# Substitutions in a helical minibinder against a bacterial antitoxin

The starting design was a 67-residue minibinder that laid two helices across a patch of loops on its target, a bacterial antitoxin.

Target sequence: MGTMEDRIIVNPKIMLGKPVIKGTRITVEVILEKLAAGFTKEEILLDYPRLTEKDVHAVLEYASKLVRKLEPPKYAQTPFAKISR

Starting design: MSRVEALRELLADLREYRRIARENAAEDARNGLSPAYLEQDREDVEEYDEAIRETERELREAEAAAQ

A model of the two together, with the target as the first chain:
């Protein structure tokens, strides 16, 4: 078991390793770009009939987990420097 | 994990994803989606087919190199 989200896969042979909705070529990136451009979830689902509401939620959850893994810079304690260690 | 083991896992994953892509295509055909959507479903299946063929080739090469 160890997968973060069952709907999103990363495979180097599919879409150059970009995260996609499993069984499709629809990337997490393209969905996030549409949301950032102001498309509603409903508009996205119309443009991608294969997608379900759960897929869009999975994209957002995947992105949230990636952001969490990046670790915020510690600059809130040292505002102008990034210190590893 | 060895390269052989990693390729075997990638191959198993790809076969599962292709099964899902095929199910998507079958469902969409049953639901009467447009020819344009059915063509997208076919292209999805083909992407996974090509990935599987490439991974199978790499696995055979890795297995041979490990012997």
């Amino acid at each position: 078991m160890g997968t973060m989200e069952d709907r999103i896969i990363v495979n180097p042979k599919i879409m150059l390793g970009k995260p996609v909705i499993k069984g499709t070529r629809i990337t997490v990136e393209v969905i996030l770009e549409k949301l950032a451009a102001g498309f509603t979830k409903e508009e996205i689902l119309l443009d991608y009939p294969r997608l379900t509401e759960k897929d869009v939620h999975a994209v957002l959850e995947y992105a949230s987990k990636l952001v969490r893994k990046l670790e915020p810079p510690k600059y809130a304690q040292t505002p102008f420097a990034k210190i590893s260690r | 994990m060895s390269r052989v083991e990693a390729l075997r896992e990638l191959l198993a994953d790809l076969r599962e994803y292709r099964r899902i892509a095929r199910e998507n295509a079958a469902e969409d055909a049953r639901n009467g989606l447009s020819p344009a959507y059915l063509e997208q479903d076919r292209e999805d299946v083909e992407e996974y087919d090509e990935a599987i063929r490439e991974t199978e080739r790499e696995l055979r090469e890795a297995e041979a190199a490990a012997q």

On the binder's first helix, Leu14, Tyr17, Ile20 and Ala21 covered target Ile9, Asn11, Ile14, Lys22 and Gly23, while binder Asn24 and Asp28 engaged target Arg50. On the second helix, Gln40, Glu43, Asp44 and Glu47 gathered around target Arg25. Binder Tyr48 hydrogen-bonded to the target backbone, and binder Glu54 and Glu58 paired with target Lys13.

All structures and binding outcomes described here were computed, and none was measured. Each trial modified the best design so far, called the reference, and was compared with it.

## 1. Q40M+E43K

With Q40M+E43K, the modelled interaction got stronger, and the variant became the reference. Binder Gln40 had hydrogen-bonded to target Arg25, and binder Glu43 had formed a salt bridge with it, whereas the methionine and lysine only grazed it. Those polar contacts were evidently dispensable, but the contacts did not explain the gain, and neither substitution was tested alone.

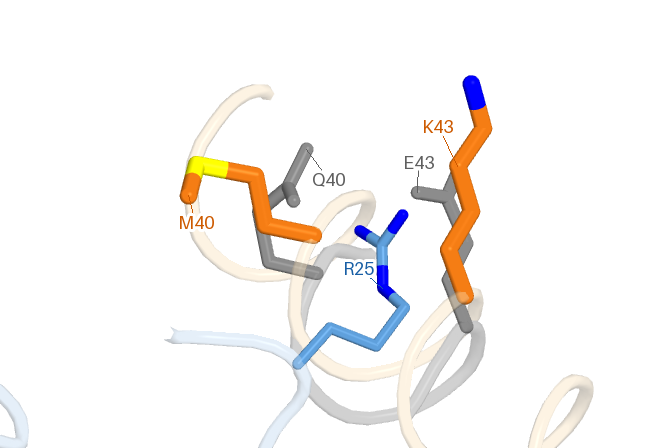
Q40M and E43K beside target Arg25, with old side chains in gray, new ones in orange and target residues in blue. Here and below, any dashes link polar atoms that lie close in one sampled model; the discussion ignores those that don't recur across predictions.

## 2. M40F+E47N

M40F+E47N made the modelled interaction much weaker, and the binder could not be placed reliably. Binder Met40 had been marginal, but Glu47 had rested against target Arg25 and hydrogen-bonded to the backbone of target Met15. The shorter, neutral asparagine may have missed that bond, although the bulky phenylalanine could also have interfered.

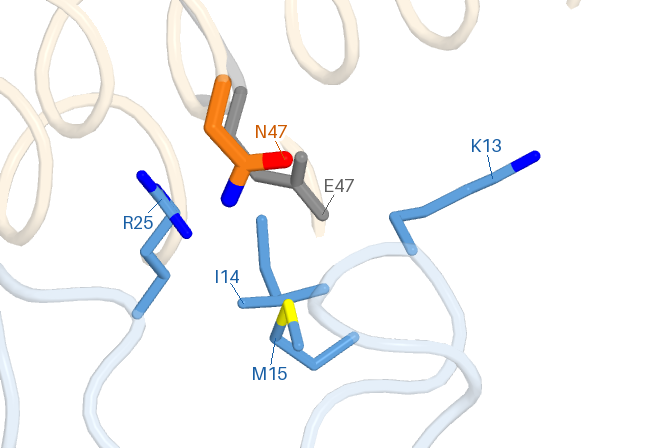
E47N with target Lys13, Ile14, Met15 and Arg25.

## 3. Y37H

Y37H left the modelled interaction about the same and was not kept. On the second helix, histidine lay against target Pro49 as tyrosine had, suggesting that either flat ring suited the proline. Binder Leu10 also picked up a contact with target Lys13, without evident benefit.

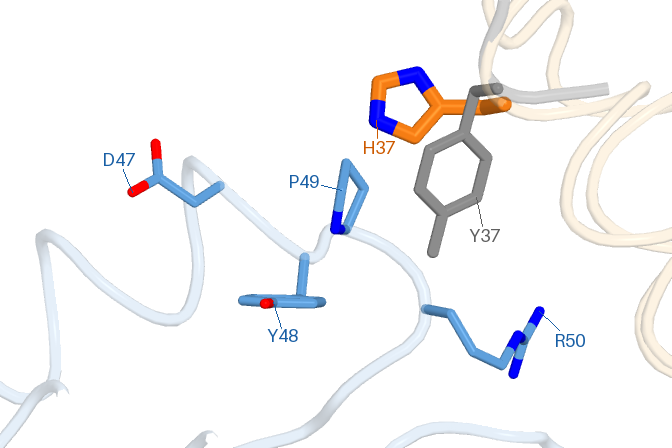
Y37H with target Asp47, Tyr48, Pro49 and Arg50.

## 4. L33E

After L33E, the modelled interaction was far weaker, with no dependable binding arrangement. Leu33, in the loop between the binder's helices, had only brushed target Pro49, so its contacts did not account for so large a loss.

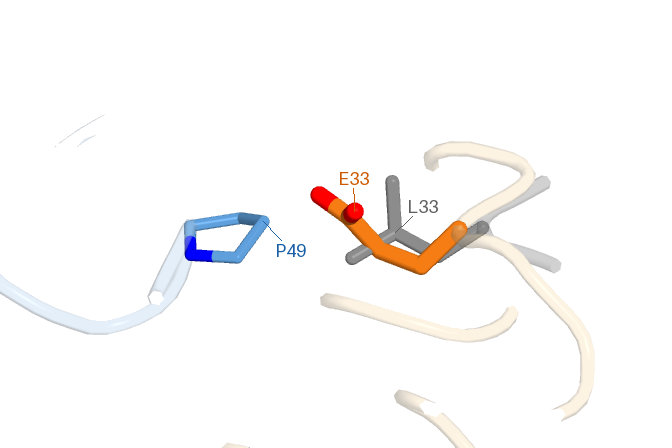
L33E near target Pro49, with the variant overlaid on the reference pose.

## 5. I20M+E47D

I20M+E47D greatly weakened the modelled interaction and left the binder's position uncertain. Binder Ile20 had sat against target Lys22 and Gly23. Aspartate preserved the charge of binder Glu47 but was one carbon shorter, perhaps too short to reach the backbone of target Met15. The two effects could not be separated.

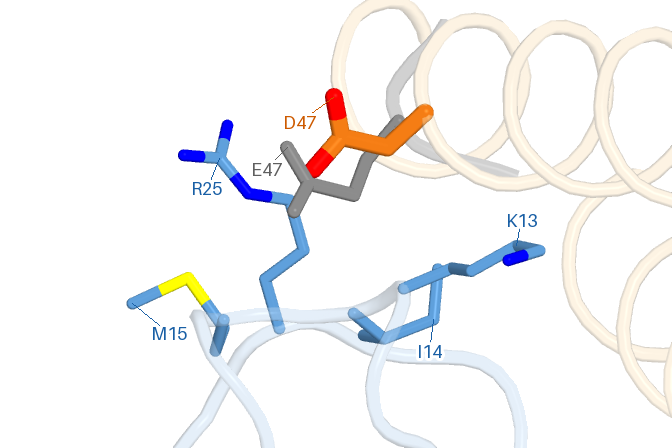
E47D with target Lys13, Ile14, Met15 and Arg25.

## 6. Y17W

Y17W strengthened the modelled interaction and joined Q40M+E43K in the reference. On the first helix, tyrosine had contacted target Ile9 and Lys22. Tryptophan retained both and extended to target Asn11, which binder Leu14 no longer touched. Its larger ring probably covered the isoleucine and the hydrocarbon stem of the lysine more fully.

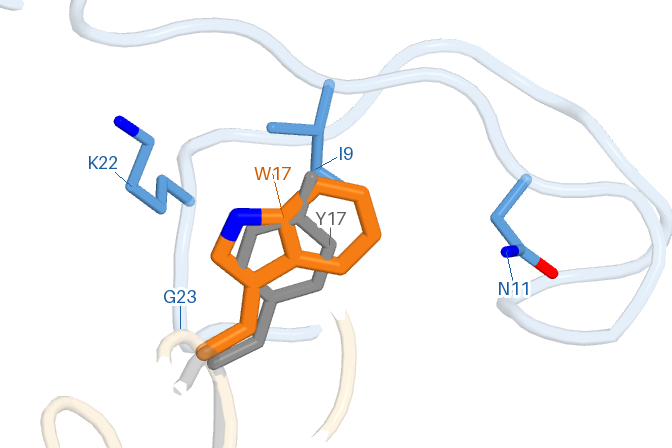
Y17W with target Ile9, Asn11, Lys22 and Gly23.

## 7. D44Q

The modelled interaction got much weaker with D44Q, and no convincing complex emerged. Binder Asp44 had touched target Thr24 and held target Arg25 through both a salt bridge and a backbone hydrogen bond. Neutral glutamine could not form the salt bridge, and its extra length probably disturbed the hydrogen bond.

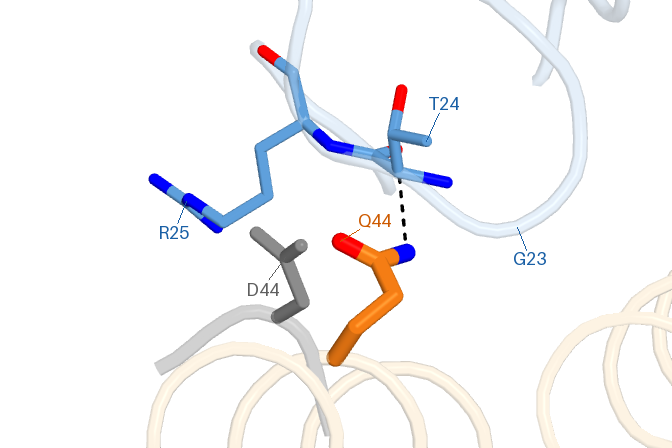
D44Q with target Gly23, Thr24 and Arg25.

## 8. Y48L+E54K

Y48L+E54K gave a far weaker modelled interaction and no reliable placement. Binder Tyr48 had nestled against target Ile14, Gly23 and Thr24, hydrogen-bonding to the backbone of the latter two, which a leucine side chain could not do. Lysine at binder position 54 may also have repelled target Lys13, which the glutamate had touched. Either change could have caused the loss.

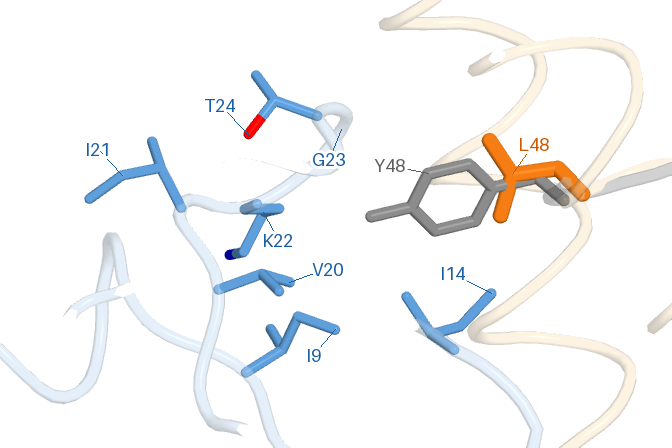
Y48L overlaid on the reference pose, among target residues including Ile14, Gly23 and Thr24.

## 9. W17M

W17M sharply weakened the modelled interaction, leaving the geometry of the complex in doubt. Methionine was hydrophobic too, but its narrow, flexible chain presumably could not replace the broad face that binder Trp17 had presented to target Ile9, Asn11 and Lys22.

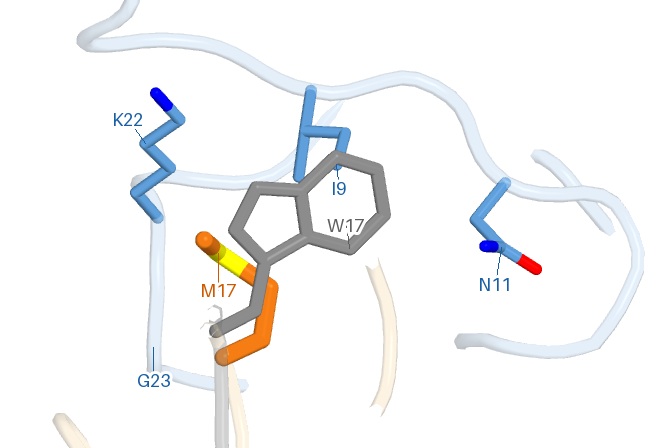
W17M with target Ile9, Asn11, Lys22 and Gly23.

## 10. W17E+K43S

With W17E+K43S, the modelled interaction became much weaker and the binder had no well-defined position. Binder Lys43 had scarcely reached target Arg25, making the loss of the tryptophan the likelier cause. Glutamate might have paired with target Lys22, but offered a charge where target Ile9 had met a ring.

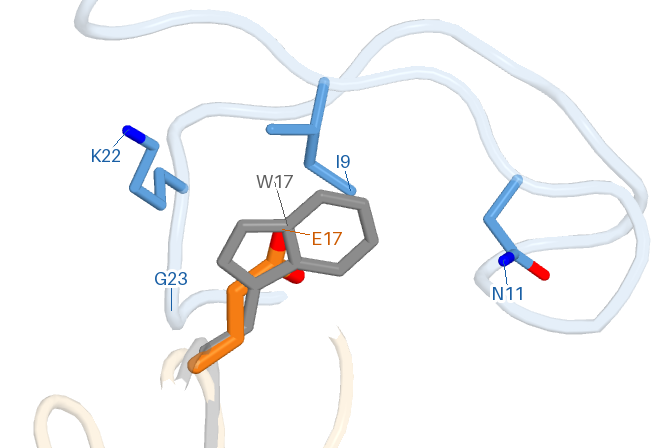
W17E overlaid on the reference pose, with target Ile9, Asn11, Lys22 and Gly23.

## 11. K43F+E47Q

K43F+E47Q made the modelled interaction far weaker. Binder Phe43, like the lysine before it, only skimmed target Arg25. Binder Gln47 still lay against target Ile14 and Arg25, but the hydrogen bond to the backbone of target Met15 was gone. A charged carboxylate may have been needed to hold that bond, although an effect of the phenylalanine could not be excluded.

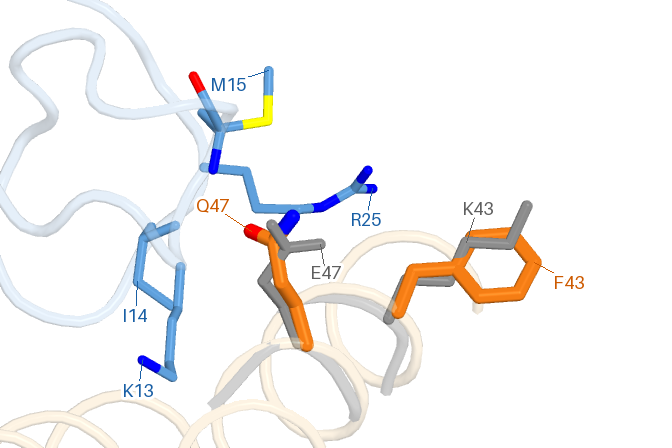
K43F and E47Q with target Lys13, Ile14, Met15 and Arg25.

## 12. W17L+L33V

A much weaker modelled interaction followed W17L+L33V. Binder Leu17 contacted target Ile9 and Lys22 but not Asn11, and binder Val33 lost the faint contact with target Pro49. Target Lys13 gained packing from binder Leu10 and Leu14 and a salt bridge from binder Glu54, but these did not compensate. The missing aromatic ring was a plausible cause, though it was not isolated here.

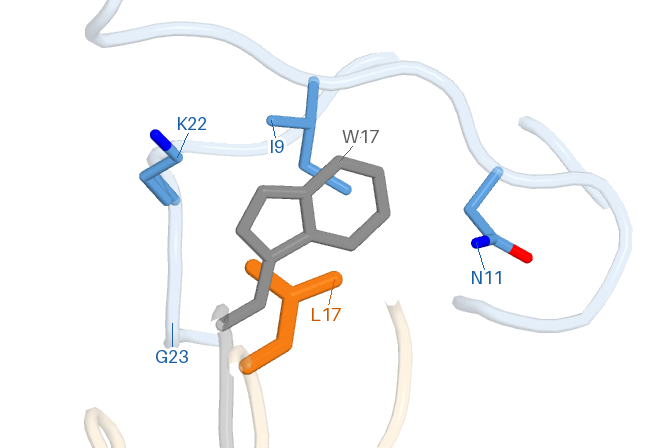
W17L with target Ile9, Asn11, Lys22 and Gly23.

## 13. A21E

A21E weakened the modelled interaction severely, and no trustworthy arrangement was found. Binder Ala21 had sat directly against target Gly23, where the lack of a side chain let the first helix approach closely. There was probably no room for a long, charged residue.

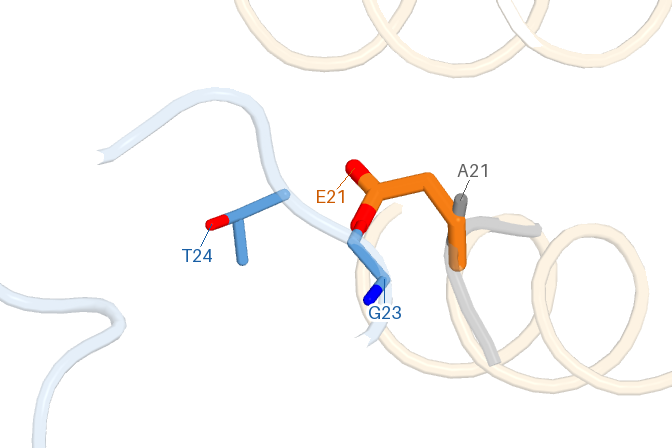
A21E overlaid on the reference pose, with target Gly23 and Thr24.

## 14. D28Y+E47Q

For D28Y+E47Q, the modelled interaction was far weaker and the binder's placement uncertain. Tyrosine could not reproduce the salt bridge from binder Asp28 to target Arg50, and glutamine again put the hydrogen bond to target Met15 at risk. The share of each was unknown.

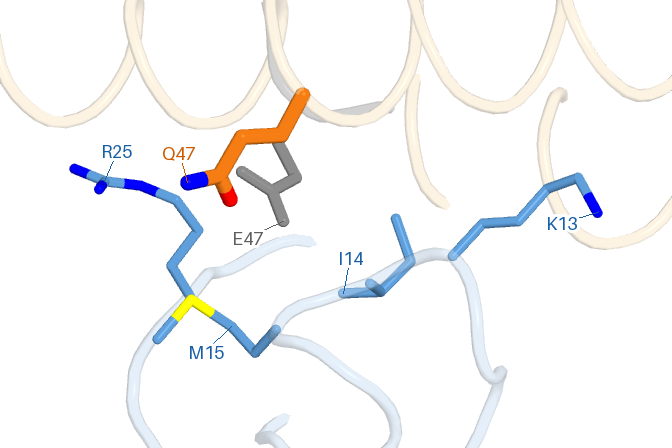
E47Q overlaid on the reference pose, with target Lys13, Ile14, Met15 and Arg25.

## 15. Y37H

Y37H, now on the reference carrying Trp17, left the modelled interaction essentially unchanged and was not adopted. Binder Tyr37 had touched target Pro49 and Arg50, while histidine kept only the proline contact. Packing against the arginine from this position apparently added little.

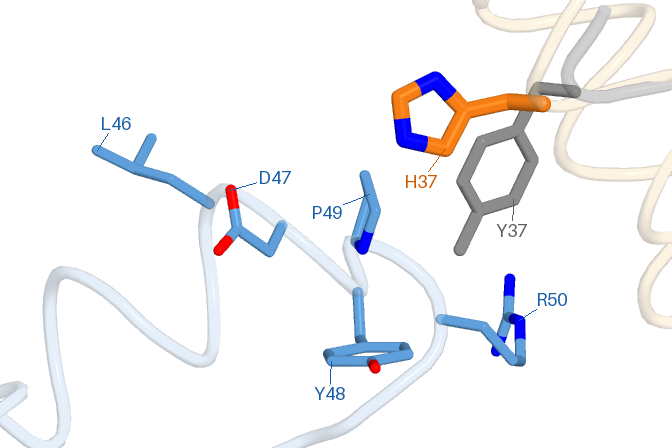
Y37H with target Leu46, Asp47, Tyr48, Pro49 and Arg50.

## 16. E27D

The modelled interaction held roughly steady with E27D, so the reference stood. Glu27, on the binder's first helix, had only just reached target Arg50, and the shorter aspartate made no consistent target contact. The position appeared to be peripheral.

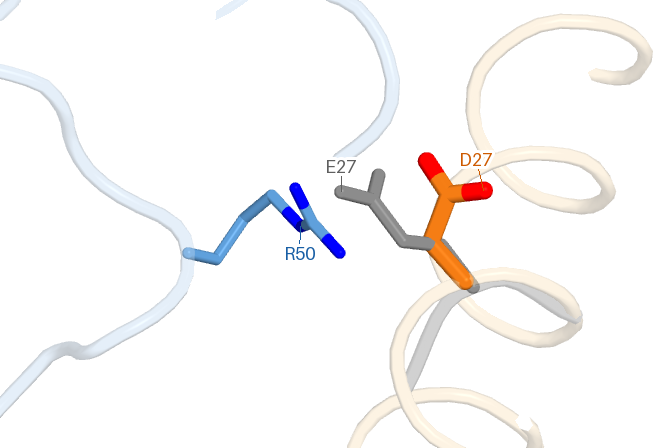
E27D near target Arg50.

## 17. D28E+T55I

D28E+T55I left the modelled interaction much weaker, without a dependable complex. Glutamate kept the charge of binder Asp28, but its length may have misaligned the salt bridge to target Arg50. Isoleucine removed the hydroxyl of binder Thr55, which had lightly touched target Lys13. Neither effect was isolated.

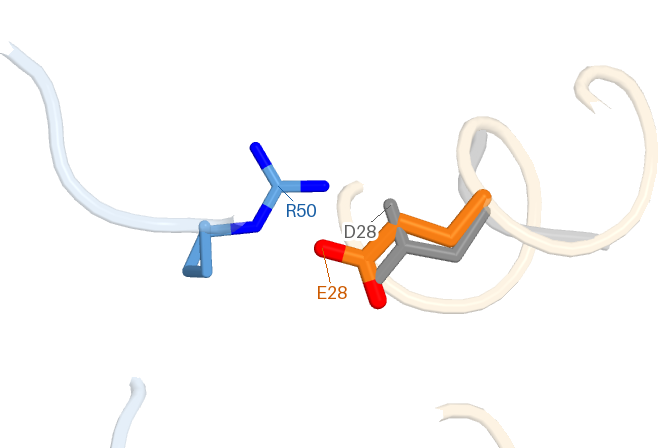
D28E overlaid on the reference pose, beside target Arg50.

## 18. W17Y+Y37K

After W17Y+Y37K, the modelled interaction got far weaker and the binder could not be positioned with confidence. Restoring binder Tyr17 reversed an earlier gain, but that residue had been compatible with a defined complex before. Binder Lys37 therefore probably contributed, by taking a ring away from target Pro49 and bringing positive charge near target Arg50.

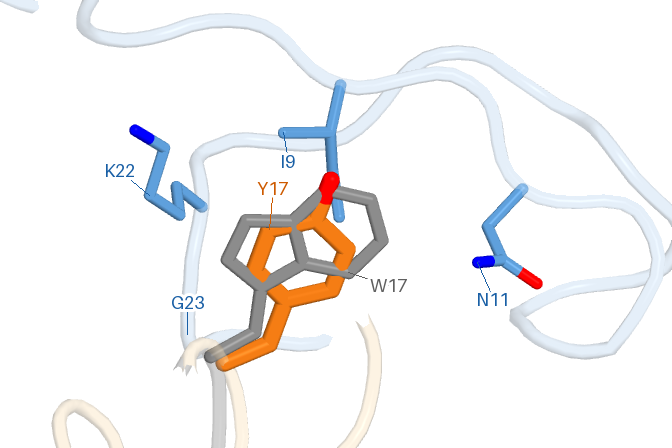
W17Y with target Ile9, Asn11, Lys22 and Gly23.

## 19. L10E

L10E made the modelled interaction stronger and was carried forward. On the first helix, leucine had only brushed target Asn11. Glutamate hydrogen-bonded to that residue and formed a salt bridge with target Lys13, which also gained a hydrogen bond from binder Thr55. An acidic side chain seemed a better match for this polar, positively charged edge of the site.

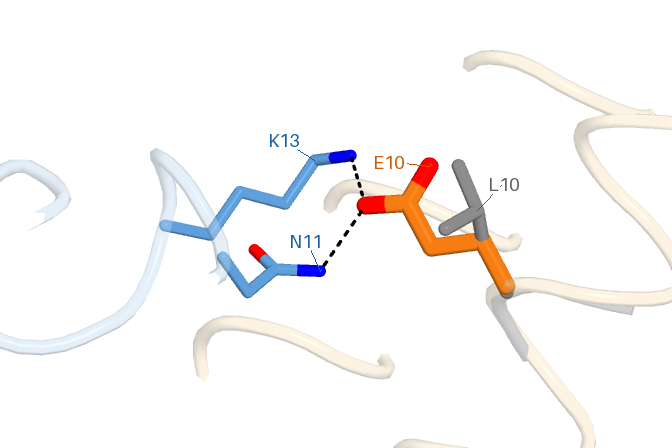
L10E with target Asn11 and Lys13.

## The resulting design and what the target favored

The best design carried L10E+Y17W+Q40M+E43K, and its modelled interaction was much stronger than that of the starting design.

Final design: MSRVEALREELADLREWRRIARENAAEDARNGLSPAYLEMDRKDVEEYDEAIRETERELREAEAAAQ

Its interface was predicted with confidence. Binder Trp17 rested on target Ile9 and Lys22, binder Glu10 engaged target Asn11 and Lys13, and binder Asp41 joined Asp28 in pairing with target Arg50.

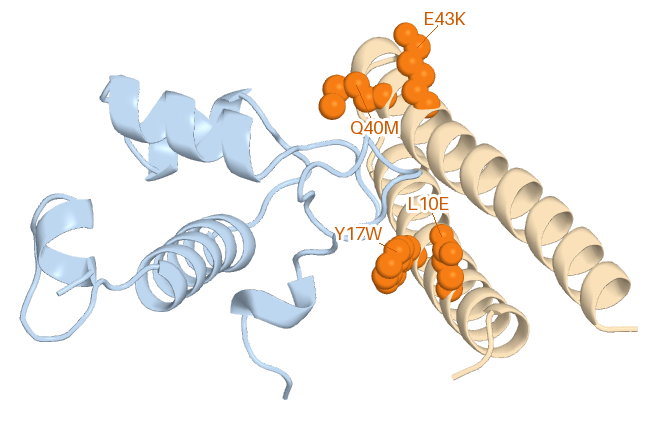
The whole final complex, with the target in pale blue, the binder in pale orange and side chains that differ from the start as orange spheres.

The predictions favored a binder with aromatic and small nonpolar residues against the target's loops, surrounded by well-placed acidic groups. Binder position 17 did best with the large ring of tryptophan, and position 21 with a small residue opposite target Gly23. Binder Asp44 was the best-supported acidic anchor, holding both the side chain and the backbone of target Arg25, and glutamate at binder position 10 suited target Asn11 and Lys13. The predictions also favored keeping binder Glu47 and Tyr48 for their hydrogen bonds to the target backbone, and binder Asp28 opposite target Arg50, although that evidence came only from paired substitutions.

There was more freedom elsewhere on the binder: position 37 accepted histidine, position 27 accepted aspartate, and positions 40 and 43 did not need polar bonds to target Arg25. The predictions disfavored non-aromatic residues at binder position 17, a neutral amide at 44, and every variant that shortened or neutralized Glu47. They also argued against adding negative charge indiscriminately: glutamate helped at binder position 10, where it found specific partners, but made the modelled interaction much weaker at positions 21 and 33.